# Mutations in a minibinder against an Acidovorax DUF2249 protein

The target is a DUF2249 domain-containing protein from unclassified Acidovorax.

Target sequence: MNTPQTPSATVDLRSVAPHNRHSLVFTTFKVLPPGAALEVINDHNPLPLRGQFDSGLFGAFSWTALENGPEQWRVEIVKPADSKPVHGVDSCCGACGG

Starting binder sequence: PPPPGTVMLTLRARGGAPRTLPFKPSERVMRRELRRVRRRLRREIPGITRRELRALMRIARATAREMMRLAQ

Predicted structure:
């Protein structure tokens, strides 16, 4: 009845040159609406990608391993829903720091 | 096997059929394909909101632009 109605996307990186994969994932994730999920399919363990998310988006994503190799890795990266007051405060006016 | 520099992006809105988009490094083809995807999404998901459709199209466009940038 009250299922979230957010779009989602799946990006298959196996046909993408390795040095382009992280940029493509970040570009796709950046434009996701809040609450949406991005699934990533890779032919290698995406630990380096996770590290970049930790560095650049700390606290702004959820990471769930759906498939853990050895031939295929699948992860789900969720952009948090607009449940944080910070997002609403930004649109209303930052109380401090802004 | 897909050509080098082609990404397979699958887009799905709320219970709709997934659509896989093979992007090529060509701005002209990209715009035509994006227009067809938009029309298909609206037809296949009648309850899709304008905001949801815009989000899906933003994803497809960002992917295509990145592919073109990387293909240089």
């Amino acid at each position: 009845m009250n299922t979230p109605q957010t779009p989602s996307a799946t990006v298959d990186l196996r046909s993408v040159a390795p040095h382009n994969r992280h940029s493509l994932v970040f570009t796709t994730f950046k434009v996701l609406p809040p609450g949406a999920a991005l699934e990533v399919i890779n032919d290698h363990n995406p630990l380096p990608l996770r590290g970049q998310f930790d560095s650049g988006l700390f606290g702004a994503f959820s990471w769930t391993a759906l498939e853990n190799g050895p031939e295929q890795w699948r992860v789900e990266i969720v952009k948090p829903a607009d449940s944080k007051p910070v997002h609403g405060v930004d649109s209303c006016c930052g109380a401090c720091g802004g | 096997p897909p050509p080098p520099g082609t990404v397979m992006l699958t887009l799905r809105a709320r219970g709709g059929a997934p659509r896989t988009l093979p992007f090529k490094p060509s701005e002209r083809v990209m715009r035509r394909e994006l227009r067809r995807v938009r029309r298909r999404l609206r037809r296949e998901i009648p309850g899709i909101t304008r905001r949801e459709l815009r989000a899906l199209m933003r994803i497809a466009r960002a992917t295509a632009r990145e592919m073109m940038r990387l293909a240089q």

All structures and binding effects are computed rather than measured, and may be mistaken.

## Leu56 to Ala

Leu56, in the binder's second helix, rests against target Pro7. Applied to the starting design, the mutation is predicted to be detrimental to binding, and Leu56 stays. The variant cannot be placed reliably on the target, perhaps because alanine is too short to cover the proline ring.

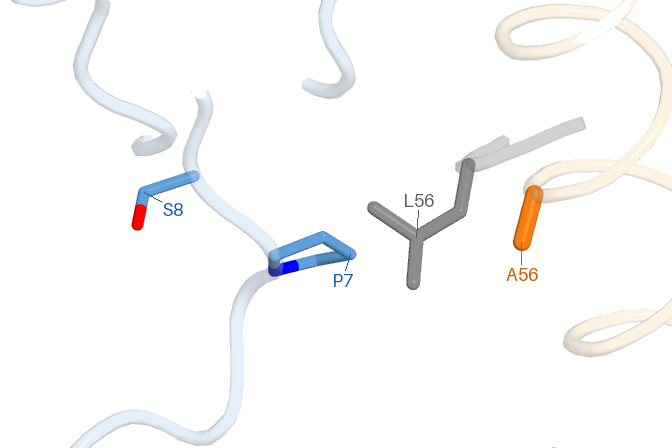
Leu56 to Ala, overlaid on the earlier pose near target Pro7 and Ser8, with the old side chain gray, the new one orange and target residues blue. The close-ups each come from a single predicted structure, whose polar contacts are dashed; the text follows the consensus of the predictions, so the two can differ.

## Val7 to Ile and Arg69 to Tyr

Val7, on the binder's first strand, contacts target Val16 and Leu24, while Arg69 in the second helix hydrogen-bonds to target Ser23. The pair seems to hurt predicted binding and is dropped. No dependable binding mode emerges. Isoleucine may fit less well, or tyrosine may miss the serine, but the effects cannot be separated.

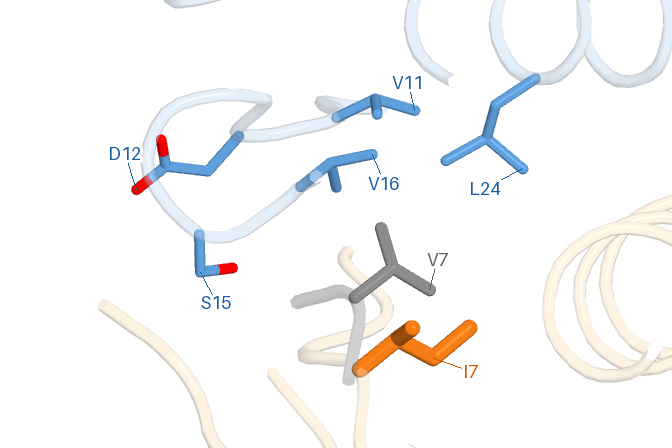
Val7 to Ile, overlaid on the earlier pose near target Val16 and Leu24.

## Thr20 to Val and Ala71 to Pro

Neither Thr20, on the binder's second strand, nor Ala71, in its terminal loop, holds a steady target contact. Introduced together, the mutations are a predicted improvement and give a new best design so far. Val20 remains off the interface, but the Pro71 backbone hydrogen-bonds to target Asn20. Binder Arg12 also gains a hydrogen bond to target Thr10 and a salt bridge with target Glu39. Proline may steady the tail, though valine's preference for strands could also contribute.

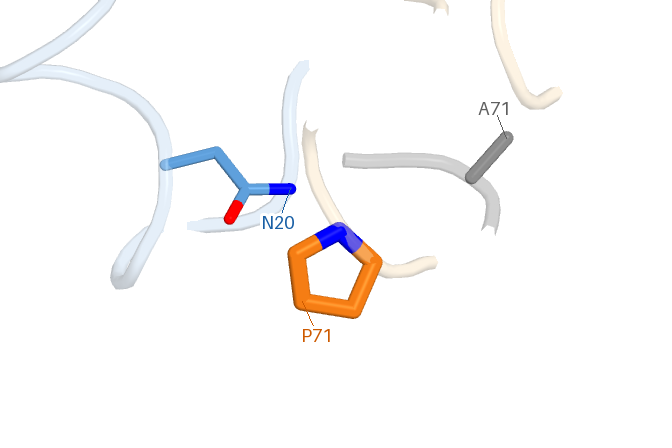
Ala71 to Pro, with target Asn20.

## Leu11 to Val and Glu66 to Tyr

Leu11, on the first strand, only grazes target Ser8 and Ala9. Glu66, in the second helix, hydrogen-bonds to target Ser23 and Thr27 and lies against Leu24. The variant is predicted to bind far less strongly than the best design so far and is discarded. Its placement is uncertain. Losing a carboxylate suited to the target's hydroxyl groups is a plausible cause, although Val11 may share responsibility.

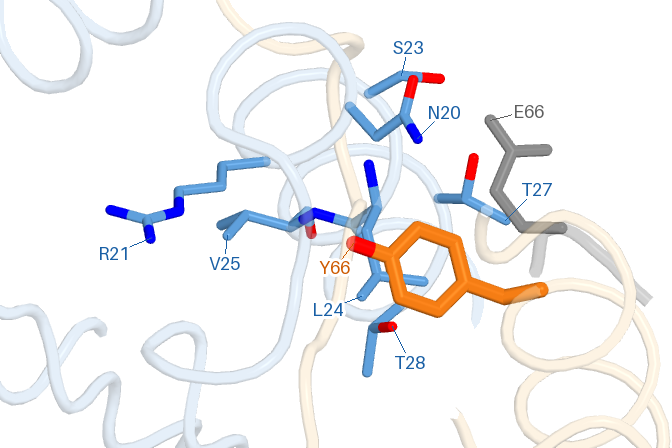
Glu66 to Tyr, overlaid on the earlier pose near target Ser23, Leu24 and Thr27.

## Val7 to Ala

Binder Val7 sits against target Val16 and Leu24. After this mutation alone, the binder is expected to bind much more loosely, so valine stays. The model finds no reliable complex, suggesting that a methyl group cannot fill the hydrophobic space beside these target residues.

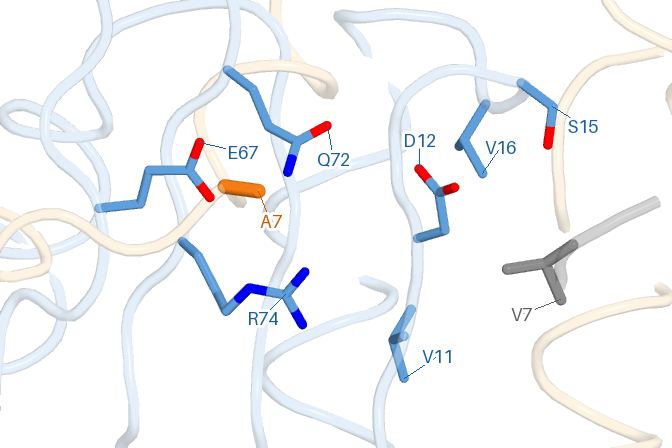
Val7 to Ala, overlaid on the earlier pose near target Val11, Asp12, Ser15 and Val16.

## Ile59 to Ala

Ile59, in the second helix, nestles among target Ala9, Val31 and Leu32. The mutation is predicted to be highly detrimental to binding and is not kept. No clear pose remains. Alanine probably leaves a cavity in the nonpolar patch between the target's strand and helix.

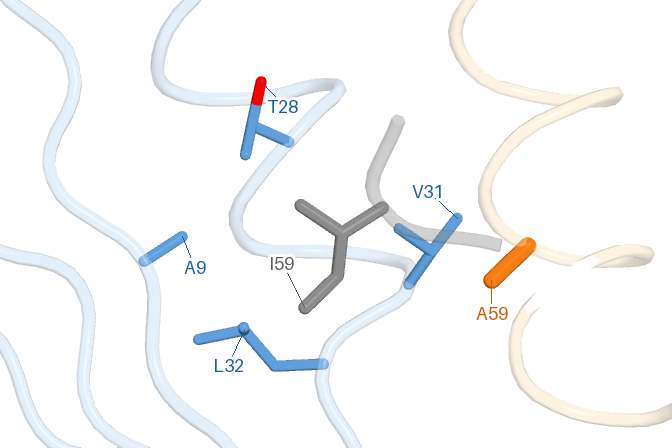
Ile59 to Ala, overlaid on the earlier pose near target Ala9, Thr28, Val31 and Leu32.

## Thr6 to Ala and Arg12 to Phe

Thr6, in the binder's opening loop, makes a backbone hydrogen bond to target Ser15. Binder Arg12 pairs with the backbone of target Ser8 and also bonds to Thr10 and Glu39. The change seems to hurt predicted binding badly and is rejected. The binding mode is unresolved. Phenylalanine cannot reproduce arginine's polar side-chain interactions, but alanine may also unsettle the loop.

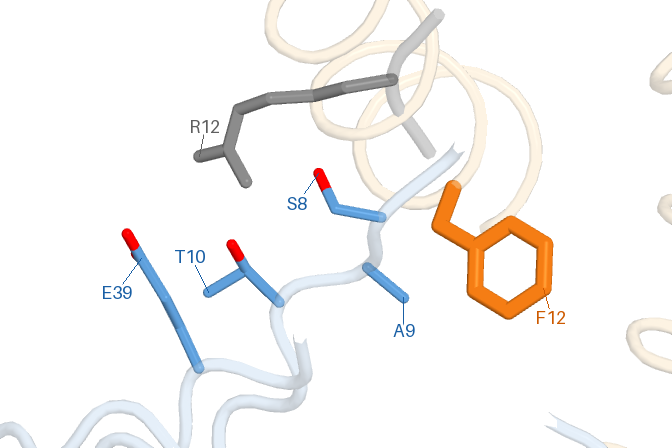
Arg12 to Phe, overlaid on the earlier pose near target Ser8, Thr10 and Glu39.

## Thr6 to Tyr and Thr63 to Leu

Binder Thr6 bonds through its backbone to target Ser15, while Thr63 in the second helix touches target Leu24 and hydrogen-bonds to Thr28. Introduced together, the mutations are a large predicted setback, and both threonines stay. The variant has no trustworthy placement. Either larger side chain might crowd the interface.

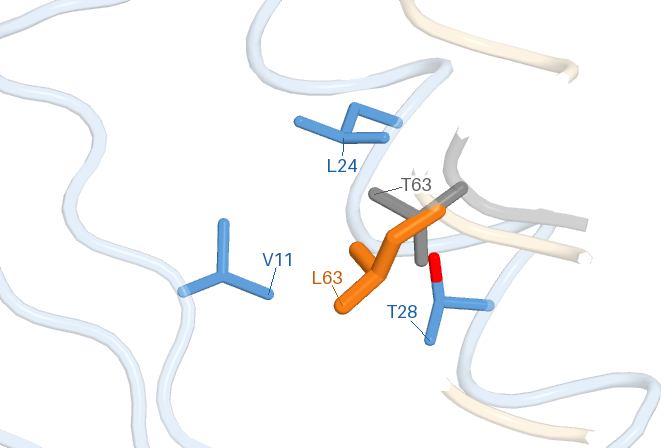
Thr63 to Leu, with target Val11, Leu24 and Thr28.

## Arg51 to Phe and Met67 to Gln

Both positions lie in the second helix, where Arg51 has no stable target contact and Met67 meets target Val16 and Leu24. Predicted binding is far weaker than for the best design so far, and neither mutation is retained. The complex is poorly defined. A polar amide probably suits this hydrophobic patch less than methionine does, though Phe51 could also matter.

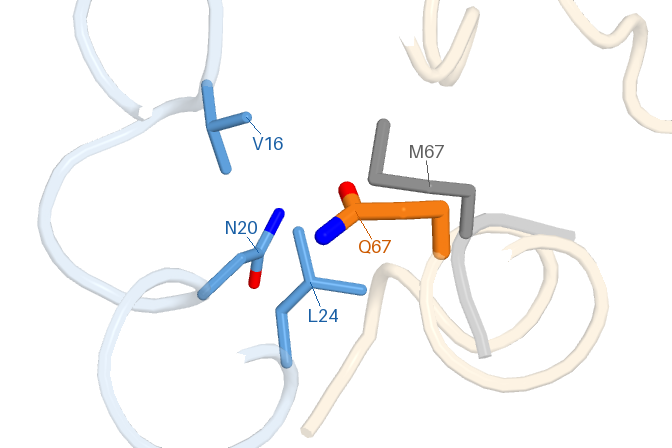
Met67 to Gln, overlaid on the earlier pose near target Val16, Asn20 and Leu24.

## Glu66 to Arg

Binder Glu66 hydrogen-bonds to target Ser23 and Thr27 while leaning on Leu24. After this single mutation, binding is predicted to be much looser, so glutamate stays. No convincing pose is found. Arginine is longer, positively charged and unable to accept hydrogen bonds with its side chain, which suggests that this site prefers a compact acceptor.

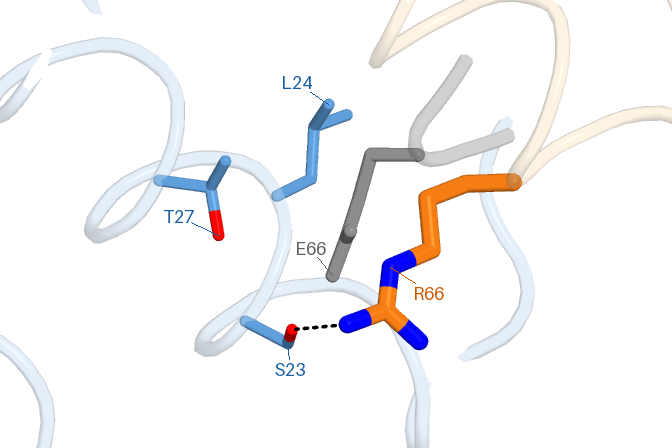
Glu66 to Arg, with target Ser23, Leu24 and Thr27.

## Pro25 to Ala and Thr63 to Val

Pro25 lies in a binder loop without lasting target contact, and binder Thr63 touches target Leu24 and hydrogen-bonds to Thr28. Applied together, the mutations are predicted to benefit binding, and both are carried forward. Ala25 stays off the interface, Val63 rests on target Thr28, and binder Arg12 loses its salt bridge with target Glu39. Neither that bridge nor the Thr63 hydrogen bond therefore appears essential. Valine keeps threonine's shape and favors helices somewhat more, but Ala25 may account for the gain.

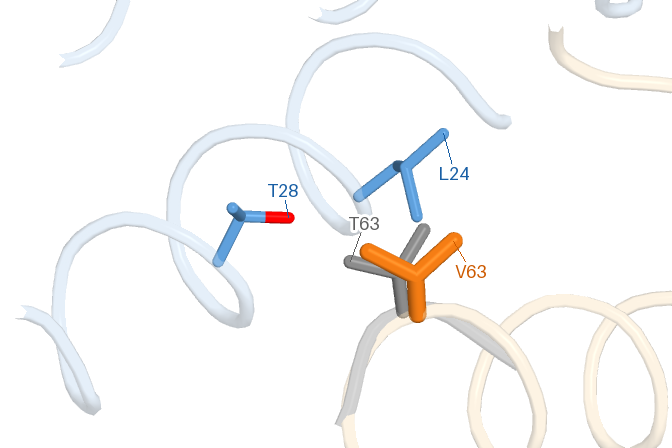
Thr63 to Val, with target Leu24 and Thr28.

## Thr10 to Ala and Pro71 to Leu

Binder Thr10, on the first strand, pairs backbone to backbone with target Thr10, and the Pro71 backbone bonds to target Asn20. The change seems to hurt predicted binding greatly and is dropped. Ala10 preserves the pairing, but Leu71 loses the bond to Asn20. Binder Leu11 gains contact with target Ala9, while binder Val7 and Glu52 part from target Leu24 and Pro7, respectively. A looser tail or a less stable strand could be responsible.

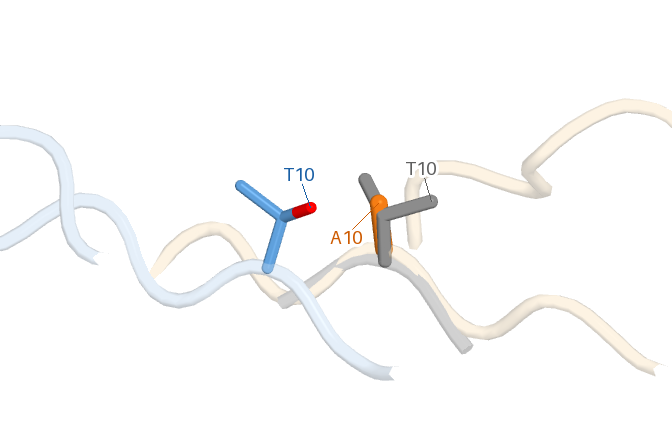
Thr10 to Ala in the binder, with target Thr10.

## Pro18 to Val

Pro18, on the second strand, makes no steady contact with the target. Introduced into this binder, the mutation is a large predicted improvement and becomes part of the best design so far. Val18 makes no such contact either, so the interface does not explain the gain. Valine restores a backbone NH and favors strands, which may stabilize the binder's own sheet.

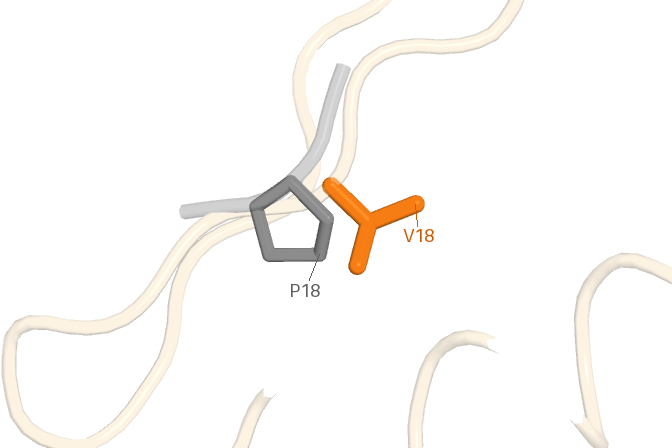
Pro18 to Val, with no target residue close enough to draw.

## Gly16 to His

Gly16, also on the second strand, has no persistent target contact. The variant is predicted to bind about as strongly as the best design so far and is not adopted. His16 stays clear of the target, which may explain the tolerance. Binder Thr6 loses a hydrogen bond to target Ser15 at no evident cost.

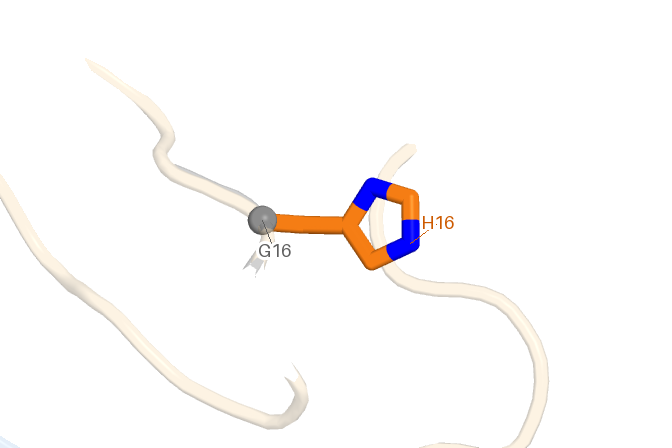
Gly16 to His, with no target residue nearby.

## Met68 to Ile

Met68, late in the second helix, does not steadily engage the target. After the mutation, the binder is expected to bind much as before, and methionine is retained. Ile68 likewise makes no lasting contact, so exchanging these hydrophobic side chains probably leaves the interface undisturbed.

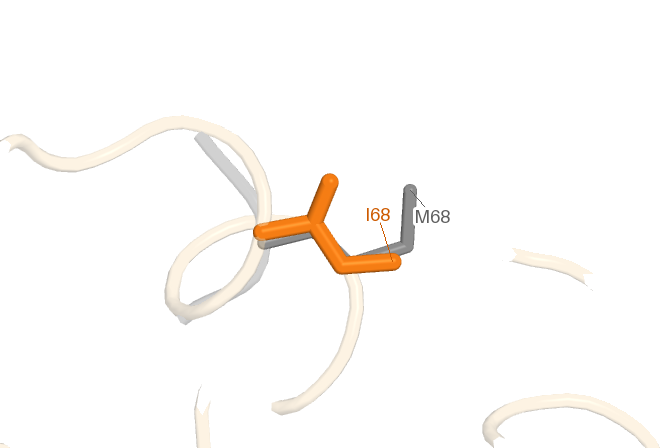
Met68 to Ile, with no target residue nearby.

## Ile59 to Phe and Glu66 to Lys

Binder Ile59 contacts target Ala9 and Leu32, and binder Glu66 hydrogen-bonds to target Ser23 and Thr27. Applied together, the mutations are predicted to be detrimental and are discarded. Phe59 spreads additionally onto target Ser8, Thr28, Val31 and Pro33, while Lys66 touches the target helix without glutamate's hydrogen bonds. Binder Ala55 leaves target Pro33, and binder Pro2 replaces Thr6 in bonding to target Ser15. The ring may shift the binder, or the lost hydrogen bonds may outweigh the broader packing.

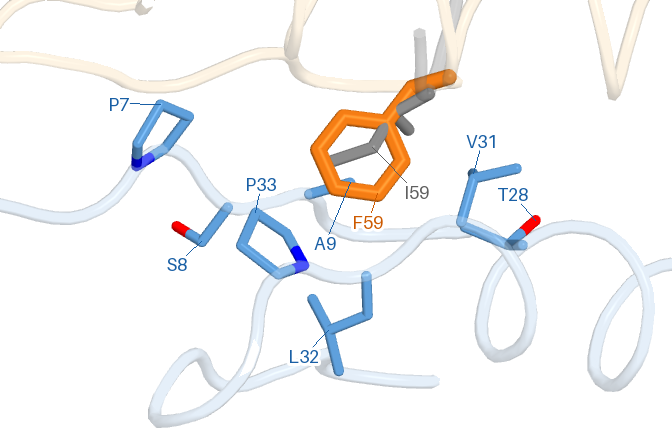
Ile59 to Phe, with target Ala9, Thr28, Val31, Leu32 and Pro33.

## Val7 to Tyr and Ala62 to Tyr

Binder Val7 contacts target Val16, and Ala62 in the second helix contacts target Val31. The pair seems to hurt predicted binding and is not kept. Tyr62 extends to target Thr27 as well, but Tyr7 only brushes target Asp12 and Ser15. Binder Gly5 and Thr6 each lose hydrogen bonding to Ser15. Tyrosine may be too bulky for position 7, although its effect is not isolated.

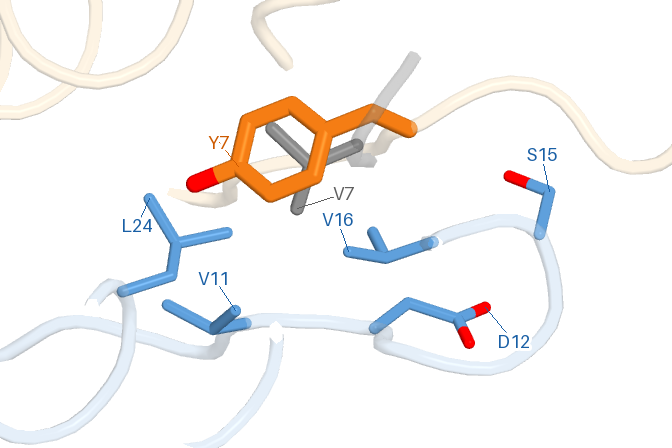
Val7 to Tyr, with target Asp12, Ser15 and Val16.

## Val7 to Leu and Val63 to Thr

Binder Val7 lies against target Val16, and binder Val63 against target Thr28. Introduced together, the mutations are a major predicted setback, and both valines stay. The variant cannot be positioned with confidence. Threonine at 63 was compatible with a defined complex earlier, so leucine's different shape is the likelier cause, though both may contribute.

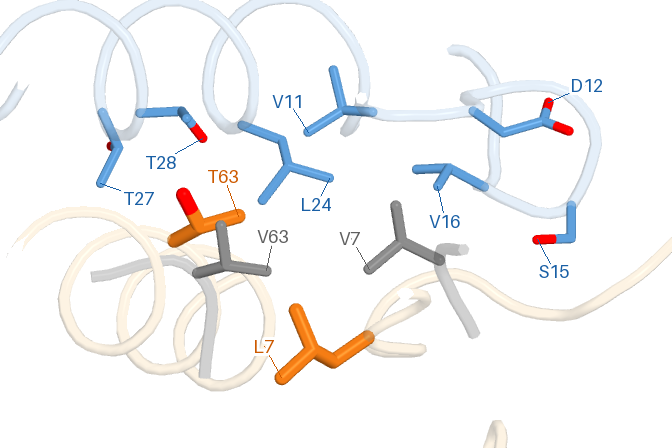
Val7 to Leu and Val63 to Thr, overlaid on the earlier pose near target Val16, Leu24 and Thr28.

## Pro22 to Ala

Pro22, on the second strand, has no steady target contact. The variant is predicted to bind more strongly than the best design so far and replaces it. Ala22 is also off the interface, so contacts offer no explanation. As at position 18, removing proline may allow a more regular sheet.

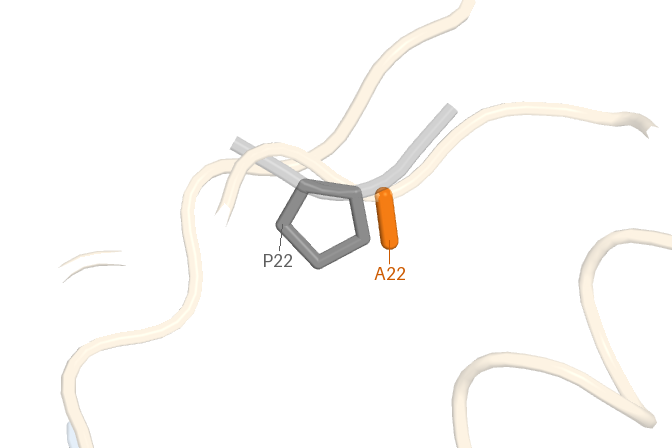
Pro22 to Ala, with no target residue nearby.

## The final design and what the target favors

The best design overall carries Pro18 to Val, Thr20 to Val, Pro22 to Ala, Pro25 to Ala, Thr63 to Val and Ala71 to Pro. It is predicted to bind far better than the starting design, through a confidently modelled interface.

Final binder sequence: PPPPGTVMLTLRARGGAVRVLAFKASERVMRRELRRVRRRLRREIPGITRRELRALMRIARAVAREMMRLPQ

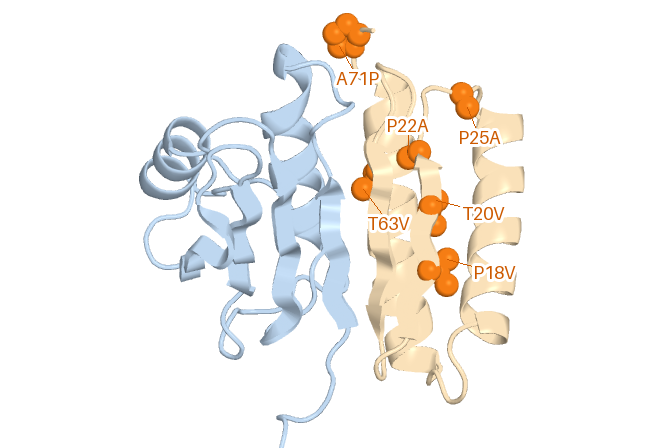
The final complex, with the target pale blue, the binder pale orange and side chains that differ from the start as orange spheres.

The predictions favor a binder that pairs with the target's exposed strand and lays a helix alongside. The backbones of binder Met8, Thr10 and Arg12 bond to target Asp12, Thr10 and Ser8, respectively, and Gly5 and Thr6 continue the pairing around target Ser15 and Val16.

Fitted hydrophobic side chains are favored at binder Val7 against target Val16, Leu56 against Pro7, and Ile59 against Ala9, Val31 and Leu32. Binder Glu66 supplies an acceptor for target Ser23 and Thr27. Evidence from paired mutations, which is less certain, supports binder Val63 against target Thr28, Met67 against Leu24, and Pro71 beside Asn20.

The predictions argue against shrinking binder positions 7, 56 or 59 to alanine, and against arginine at 66. Larger residues at 7 or 59, and lysine or tyrosine at 66, also fare poorly, though only tested in pairs. Away from the interface, replacing the prolines at 18 and 22 is favored, probably because it supports the fold that presents the binding strand.